The starting design was a 92-residue helical minibinder set against an L,D-TPase catalytic domain-containing protein from an unclassified Oleiphilus. It lay with its second and third helices across a surface of strands and loops. All complexes described here were modeled, and the binding outcomes are predictions drawn from them, not measurements.

Target sequence: MIQRILIFLSKQELHSFDLHGNRTVYPVSTAKNGSGQLEGSFCTPLGYHIVKHKIGHQLSRDTVFKARTPQIKSFTEARYLAEPNEDWILSRILWLSGCEPGFNRLGEVDSKNRYIYIHGTPDQEPIDQPLSHGCIRMRCDDVITLFDQTPIYTQVQIQN

Starting binder sequence: MSFFDEVKEILSKLTFEEAQELHRLLIEELDEQFDEAEKVAKENGIDLDDEDFKEFKKEANKLFGITKEIDRRLVSIYMDELEKKEKEEEKK

Predicted structure:
């Protein structure tokens, strides 16, 4: 089980640490606009967070989410090509909440109310570079692995 | 002795399991307080930056500071235990 998660915006990496201190490193794609706390900035928020909610337990790798709700139609390459402007959320959602009032929790700087997730993205999309609108995007297989190992309330620290 | 020096002294007396449980409880309490403050503000049409919530934010940041000190202690204990395991495995 994962005890803590560190996300490094400068490296585009997520580091997970289990109860034994073993580290796993995953490539990620975070906000194109860089780091930032304000609602509507399209930035990835900094600071101490927790995993508040987990959505997608035991669902297929190809599950599509809209407004945190799994959709009946699965992701396919044909859909990807047909919907070129879709901001795909796939596989699993780890929904973050901030721990720092006035910095990433409450008011207009609230990561939870900004819907900041760690989530899966199509294999066709680039990873390891900042291309999202604020969320932390992962390969679907990677986010499934992380999700299955990560309890609710696990600490997630986001830093440059 | 500052407040956080006193916290560090108390934390140094906890086992790993005790510190983990305390961290979890404080995080859950902090999260519940944020949810309640948000609910109260919405129900009364109050901005959370309002003077009425100034003292809440001050106390929440102090509680968050305690959770950070616990986290530092957990990391320290954890790394010491991993080092001991590695030395024992090298002797086999």
């Amino acid at each position: 089980m994962i005890q803590r998660i560190l996300i490094f915006l400068s490296k585009q990496e997520l580091h997970s640490f289990d109860l034994h201190g073993n580290r796993t490193v995953y490539p990620v794609s975070t906000a194109k606009n860089g780091s930032g706390q304000l609602e509507g900035s399209f930035c990835t928020p900094l600071g101490y967070h927790i995993v508040k909610h987990k959505i997608g337990h035991q669902l297929s790798r190809d599950t599509v989410f809209k407004a945190r709700t799994p959709q009946i139609k699965s992701f396919t390459e044909a859909r990807y090509l047909a919907e070129p402007n879709e901001d795909w959320i796939l596989s699993r959602i780890l929904w973050l909440s901030g721990c720092e009032p006035g910095f990433n929790r409450l008011g207009e700087v609230d990561s939870k109310n900004r819907y900041i997730y760690i989530h899966g993205t199509p294999d066709q999309e680039p990873i390891d570079q900042p291309l999202s609108h604020g969320c932390i995007r992962m390969r679907c297989d990677d986010v499934i692995t992380l999700f299955d190992q990560t309890p609710i309330y696990t600490q997630v620290q986001i830093q440059n | 002795m500052s407040f956080f020096d006193e916290v560090k002294e108390i934390l140094s007396k906890l086992t790993f399991e005790e510190a983990q449980e305390l961290h979890r409880l404080l995080i859950e309490e902090l999260d519940e307080q944020f949810d309640e403050a948000e609910k109260v503000a919405k129900e009364n049409g109050i901005d959370l930056d309002d003077e009425d919530f100034k003292e809440f934010k001050k106390e929440a940041n102090k509680l968050f500071g305690i959770t950070k000190e616990i986290d530092r202690r957990l990391v320290s204990i954890y790394m010491d235990e991993l080092e001991k395991k590695e030395k024992e495995e090298e002797k086999k």

From binder helix 2, E28 and D31 rested against target Y153, while D31, D35 and E38 formed salt bridges among target K52, R105 and K112. Binder F34 and F64 lay on the target loop around C99. From helix 3, D71 paired with target R4, and Y78 reached the backbone around target G21. Each mutant carried one substitution and was compared with the reference, the best design up to that point. Below, residues belong to the binder unless marked as the target's.

The first mutant was H23Y, on helix 2, where the histidine only grazed target Q155. The substitution was computed to be neutral, and the reference was retained. Tyrosine lay against target Q155 and hydrogen-bonded to it, but the closer contact brought no evident benefit in this setting.

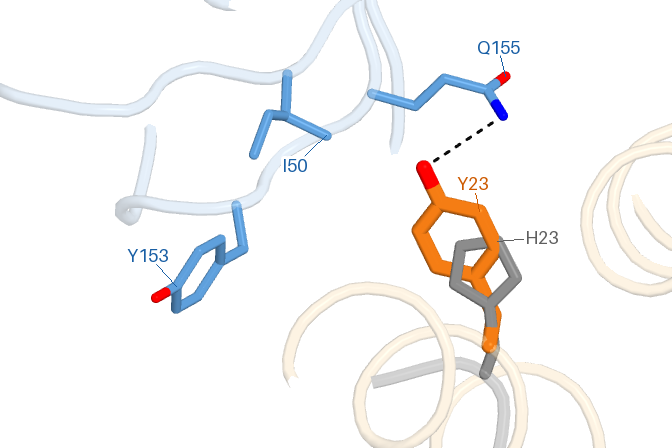
Binder substitution H23Y beside target I50, Y153 and Q155, with the old side chain in gray, the new one in orange and target residues in blue. Dashes in these pictures mark polar contacts in a single prediction; the discussion ignores those that don't recur across predictions.

F64N replaced a helix 3 phenylalanine that rested on target Y48, C99 and E100. It was computed to be unfavorable. Asparagine stayed against target E100 and hydrogen-bonded to the backbone of target C99, but no longer reached target Y48. K68 gained a salt bridge with target E100, while N61 left target P101. The new polar contacts apparently could not make up for a broad aromatic surface.

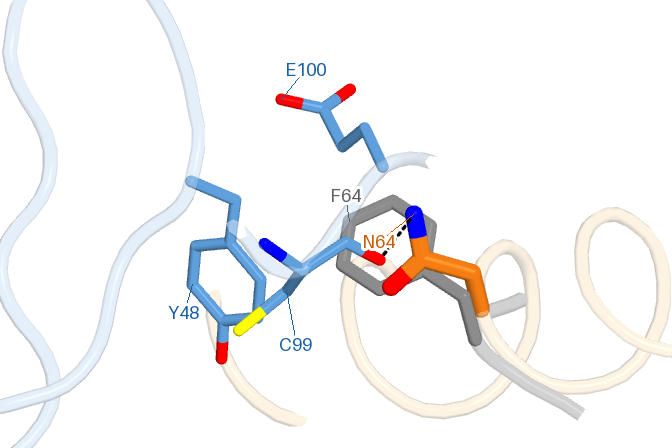
Binder substitution F64N with target Y48, C99 and E100.

N61Q lengthened a helix 3 side chain that lay against target P101. This change was computed to be favorable, and the mutant became the reference. Glutamine touched the same proline. Its extra methylene may let the amide sit more comfortably against the ring, although no new partner accounted for the gain.

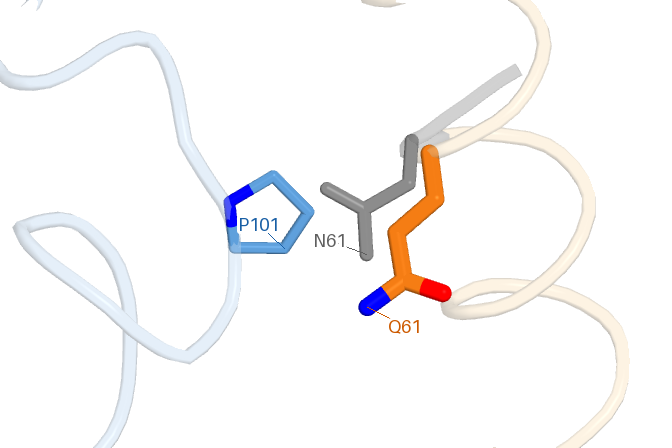
Binder substitution N61Q with target P101.

In L74I, the residue exchanged was a helix 3 leucine in marginal contact with target R4. The result was computed to be favorable, and I74 was carried forward alongside Q61. Isoleucine only brushed target Q3 and R4, but on helix 2, I27 came to rest on target I50. The benefit may therefore have come from a small adjustment in how the helices sat.

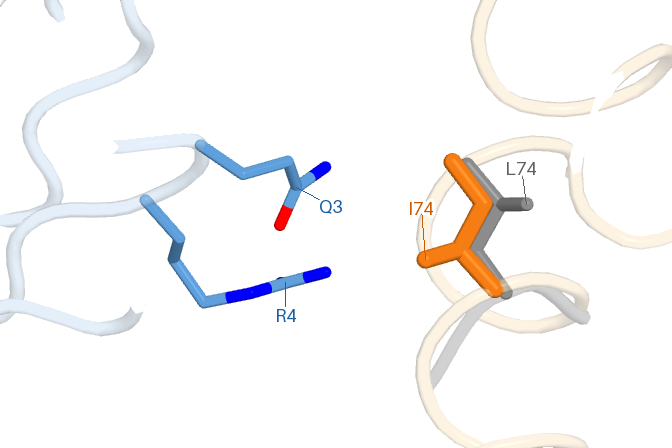
Binder substitution L74I with target Q3 and R4.

Q20E placed a negative charge on helix 2, where glutamine had lightly touched target Q3 and L19. The mutant was computed to be unfavorable and was set aside. Glutamate lay against target Q3 without forming a salt bridge, and I27 lost its contact with target I50. Bringing a carboxylate to the interface with no compensating partner may have been costly.

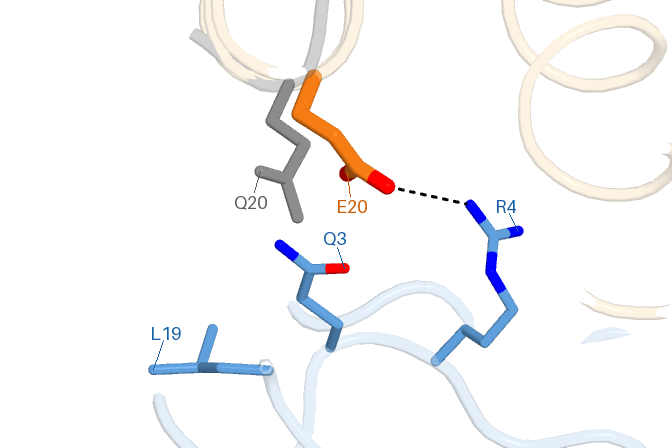
Binder substitution Q20E with target Q3, R4 and L19.

E38H altered a helix 2 glutamate that formed salt bridges with target R105 and K112 and a hydrogen bond with target N113, while sitting near the like-charged target D110. The effect was computed to be unfavorable. Histidine touched target L106 and hydrogen-bonded to target D110, but the salt bridges were gone, and D31 lost contacts with target I50 and Y153. Pairing with the basic residues seemed to matter more than relieving repulsion from the acidic one.

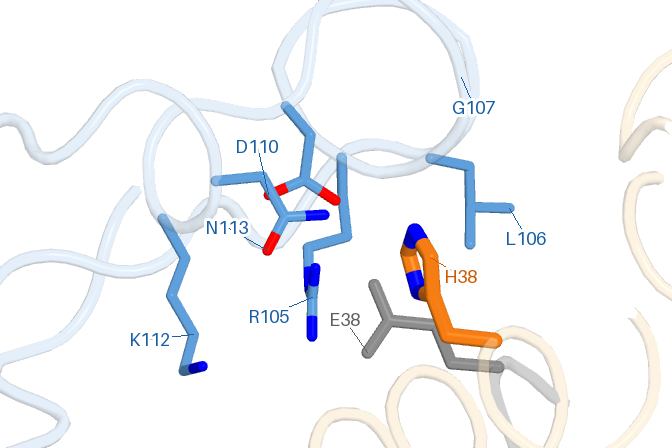
Binder substitution E38H with target R105, L106, G107, D110, K112 and N113.

On helix 3, V75Q exchanged a valine at the fringe of target R4 for a longer, polar residue. It was computed to be unfavorable, even though glutamine made a hydrogen bond to that arginine. The contacts did not explain the decline, though a hydrogen bond at the edge of an interface often adds little because water serves as well.

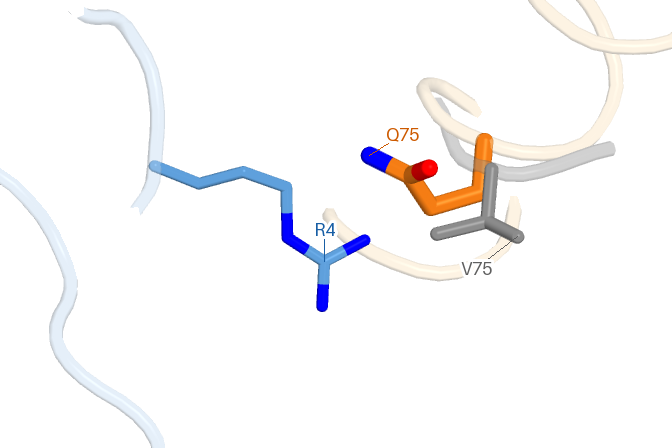
Binder substitution V75Q with target R4.

E38R reversed the charge of the glutamate that engaged target R105, K112 and N113. This mutant was computed to be strongly unfavorable. The complex could not be modeled reliably, so no new contacts could be assigned. Repulsion between the introduced arginine and the target's basic side chains was a plausible cause.

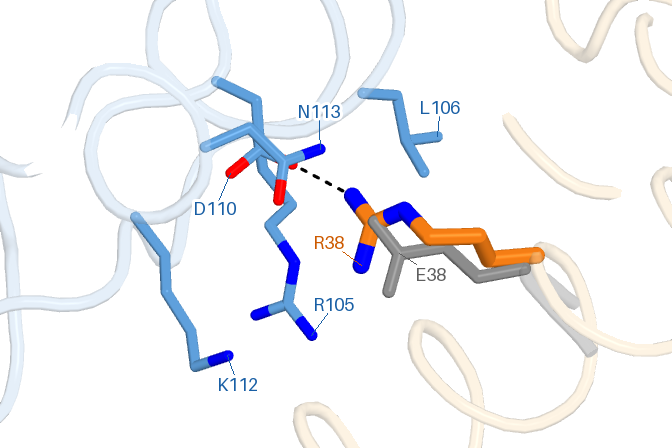
Binder substitution E38R with target R105, L106, D110, K112 and N113.

L30I moved the branch point of a helix 2 leucine that only skimmed target C99. The substitution was computed to be strongly unfavorable. Isoleucine kept no consistent contact with the target, and neighboring D31 lost a hydrogen bond to target Y153. So large an effect from so faint a contact suggested a structural role, with the β-branched side chain perhaps disturbing the helix or its fit within the binder.

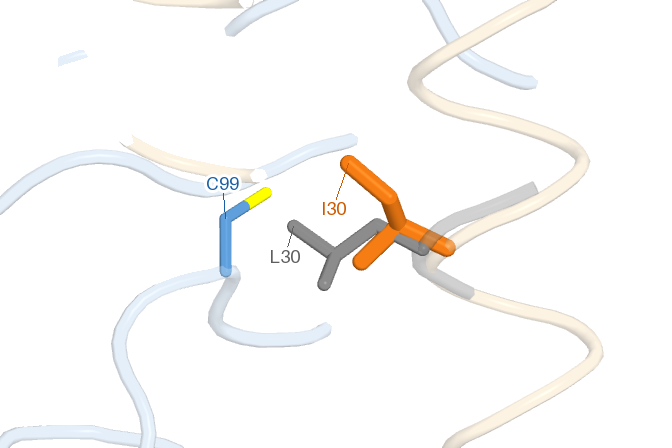
Binder substitution L30I with target C99.

D71L put a hydrophobic residue of similar size in place of a helix 3 aspartate, which in the reference formed a salt bridge with target R4 and hydrogen bonds with target Y48, Q155 and Q157. The outcome was computed to be unfavorable. Leucine merely leaned on target R4, and the bond from D31 to target Y153 also disappeared. A nonpolar side chain probably left this cluster of polar groups unsatisfied.

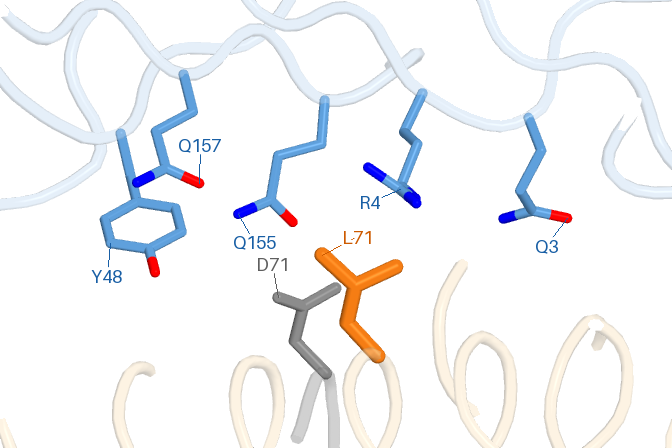
Binder substitution D71L with target Q3, R4, Y48, Q155 and Q157.

E28W introduced a large aromatic ring on helix 2, where glutamate lay against target Y153. It was computed to be unfavorable. Tryptophan met the same tyrosine and found no further partner, although H23 gained a hydrogen bond to target Q155. The contacts offered no clear reason, but much of the added ring may have remained exposed.

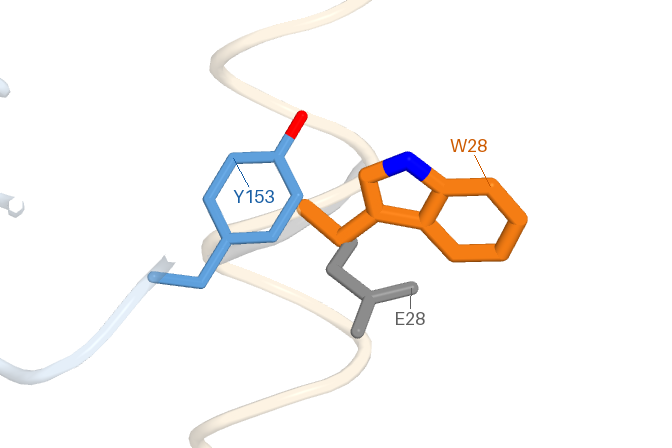
Binder substitution E28W with target Y153.

H23Y was then made in the reference containing Q61 and I74, where the histidine now rested against target Q155. Here it was computed to be favorable, and Y23 joined the reference. Tyrosine again lay on target Q155 and hydrogen-bonded to it. In addition, Q61 bonded to the backbone of target P101, D71 settled against target Y48, and I27 shifted from target I50 to target C99. Since the tyrosine's own contacts were as before, its value may have depended on the seating allowed by the earlier substitutions.

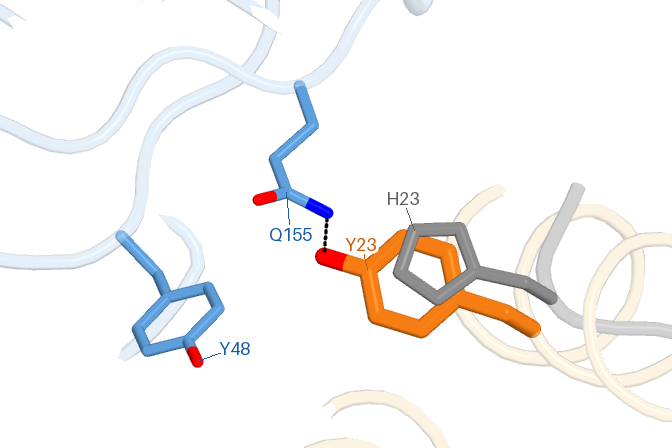
Binder substitution H23Y with target Y48 and Q155.

D71S shortened and neutralized the aspartate that linked target R4, Y48, Q155 and Q157. The change was computed to be strongly unfavorable. Serine kept only the hydrogen bond to target Q155, and Y23 lost its own bond to that residue. New contacts from I27 to target I50 and from E38 to target L106 did not compensate. Taken with D71L, this suggested that the site needed the carboxylate, with neither similar size nor polarity alone being enough.

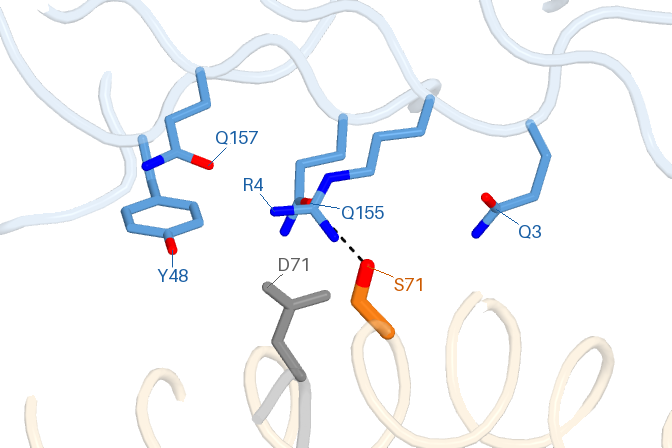
Binder substitution D71S with target Q3, R4, Y48, Q155 and Q157.

K57V replaced a helix 3 lysine that lay alongside target L106. Its effect was computed to be neutral, and lysine was retained. Valine touched target P101 instead, while F53 took up contact with target L106 and L48 with target G107. One set of nonpolar contacts appeared to have been traded for another of similar worth.

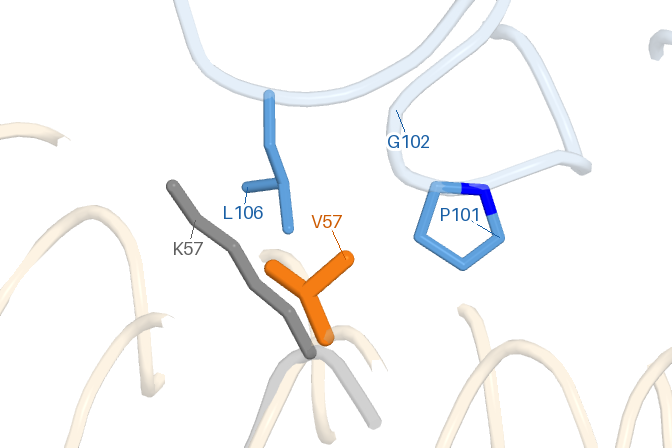
Binder substitution K57V with target P101, G102 and L106.

E32K reversed a charge on helix 2 at a position with no lasting contact with the target. The mutant was computed to be neutral and was not adopted. Lysine likewise found no partner, which suggested that charge mattered little here despite the salt bridges made by nearby D31 and D35.

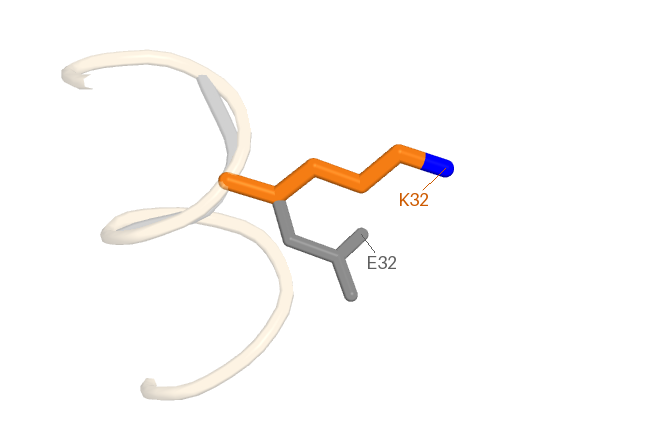
Binder substitution E32K, with no target residue close enough to be drawn.

F64V put a small hydrophobic residue in place of the ring covering target Y48, C99 and E100. It was computed to be strongly unfavorable. Valine only grazed target C99, E100 and P101. Elsewhere, Y23 lost its hold on target Q155, and I27 moved from target C99 to target I50 and Y153. Both smaller residues tried here had failed to reach target Y48, so the bulk of the ring probably helped to seat the binder.

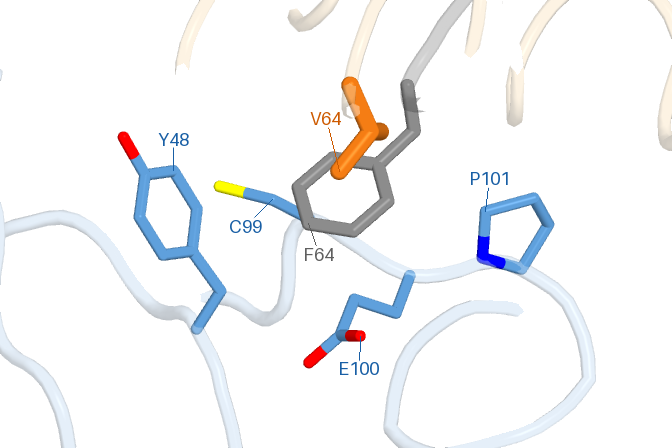
Binder substitution F64V with target Y48, C99, E100 and P101.

F34V made the same exchange on helix 2, where phenylalanine touched target C99, P101, R105 and L106. This substitution was computed to be neutral, leaving the reference unchanged. Valine kept the contacts with target R105 and L106, while D35 gained a salt bridge with target K112, and E38 and F53 closed on target L106. These neighbors may have offset the missing ring.

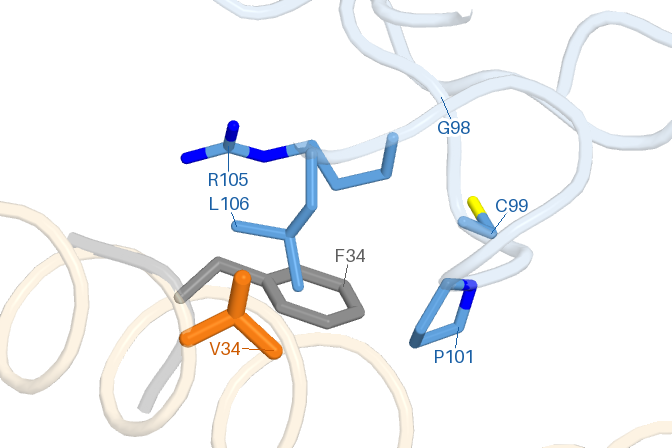
Binder substitution F34V with target G98, C99, P101, R105 and L106.

E38R was also examined in the reference containing Y23, where glutamate still engaged target R105, K112 and N113. It was computed to be unfavorable. Arginine formed a salt bridge with target D110 and D31 gained one with target R105, but the glutamate's interactions were lost and F34 withdrew from target C99. As with the other changes at this position, the result suggested that the patch was better matched by an acid.

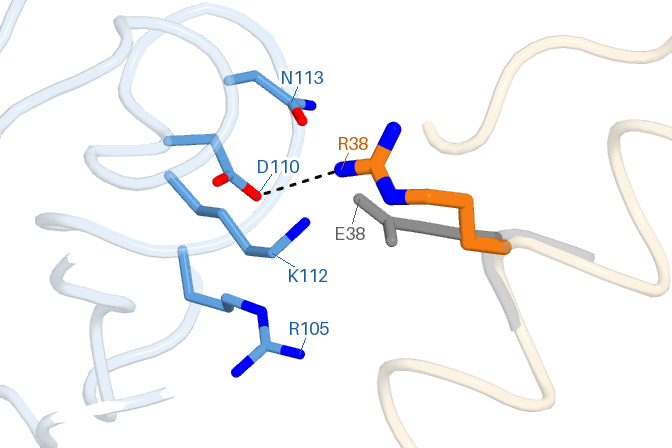
Binder substitution E38R with target R105, D110, K112 and N113.

The best design overall combined N61Q, L74I and H23Y. It was computed to be far more favorable than the starting design, and its interface was modeled with confidence.

Final binder sequence: MSFFDEVKEILSKLTFEEAQELYRLLIEELDEQFDEAEKVAKENGIDLDDEDFKEFKKEAQKLFGITKEIDRRIVSIYMDELEKKEKEEEKK

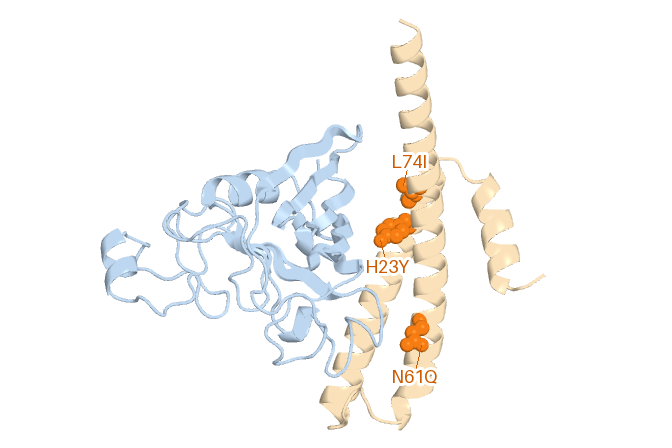
The final complex, with the target in pale blue, the binder in pale orange and the side chains that differ from the start as orange spheres.

For this target, the predictions favored a large aromatic residue between two acidic anchors. Phenylalanine at binder position 64 covered target Y48, C99 and E100. Aspartate at 71 tied together target R4, Y48, Q155 and Q157, and glutamate at 38 paired with target R105 and K112. D31 and D35 supplied further salt bridges to target K52 and R105, though neither was tested by substitution. Around these, the predictions favored glutamine at 61 against target P101, isoleucine at 74 and, once both were present, tyrosine at 23 against target Q155. Positions 32, 34 and 57 each tolerated the one change tried.

The predictions argued against shrinking F64, removing the charge at 38 or 71, and replacing L30 with isoleucine. They also disfavored glutamate at 20, tryptophan at 28 and glutamine at 75. A new hydrogen bond or salt bridge was not in itself a sign of improvement, and the substitutions they favored were modest ones that left the existing anchors intact.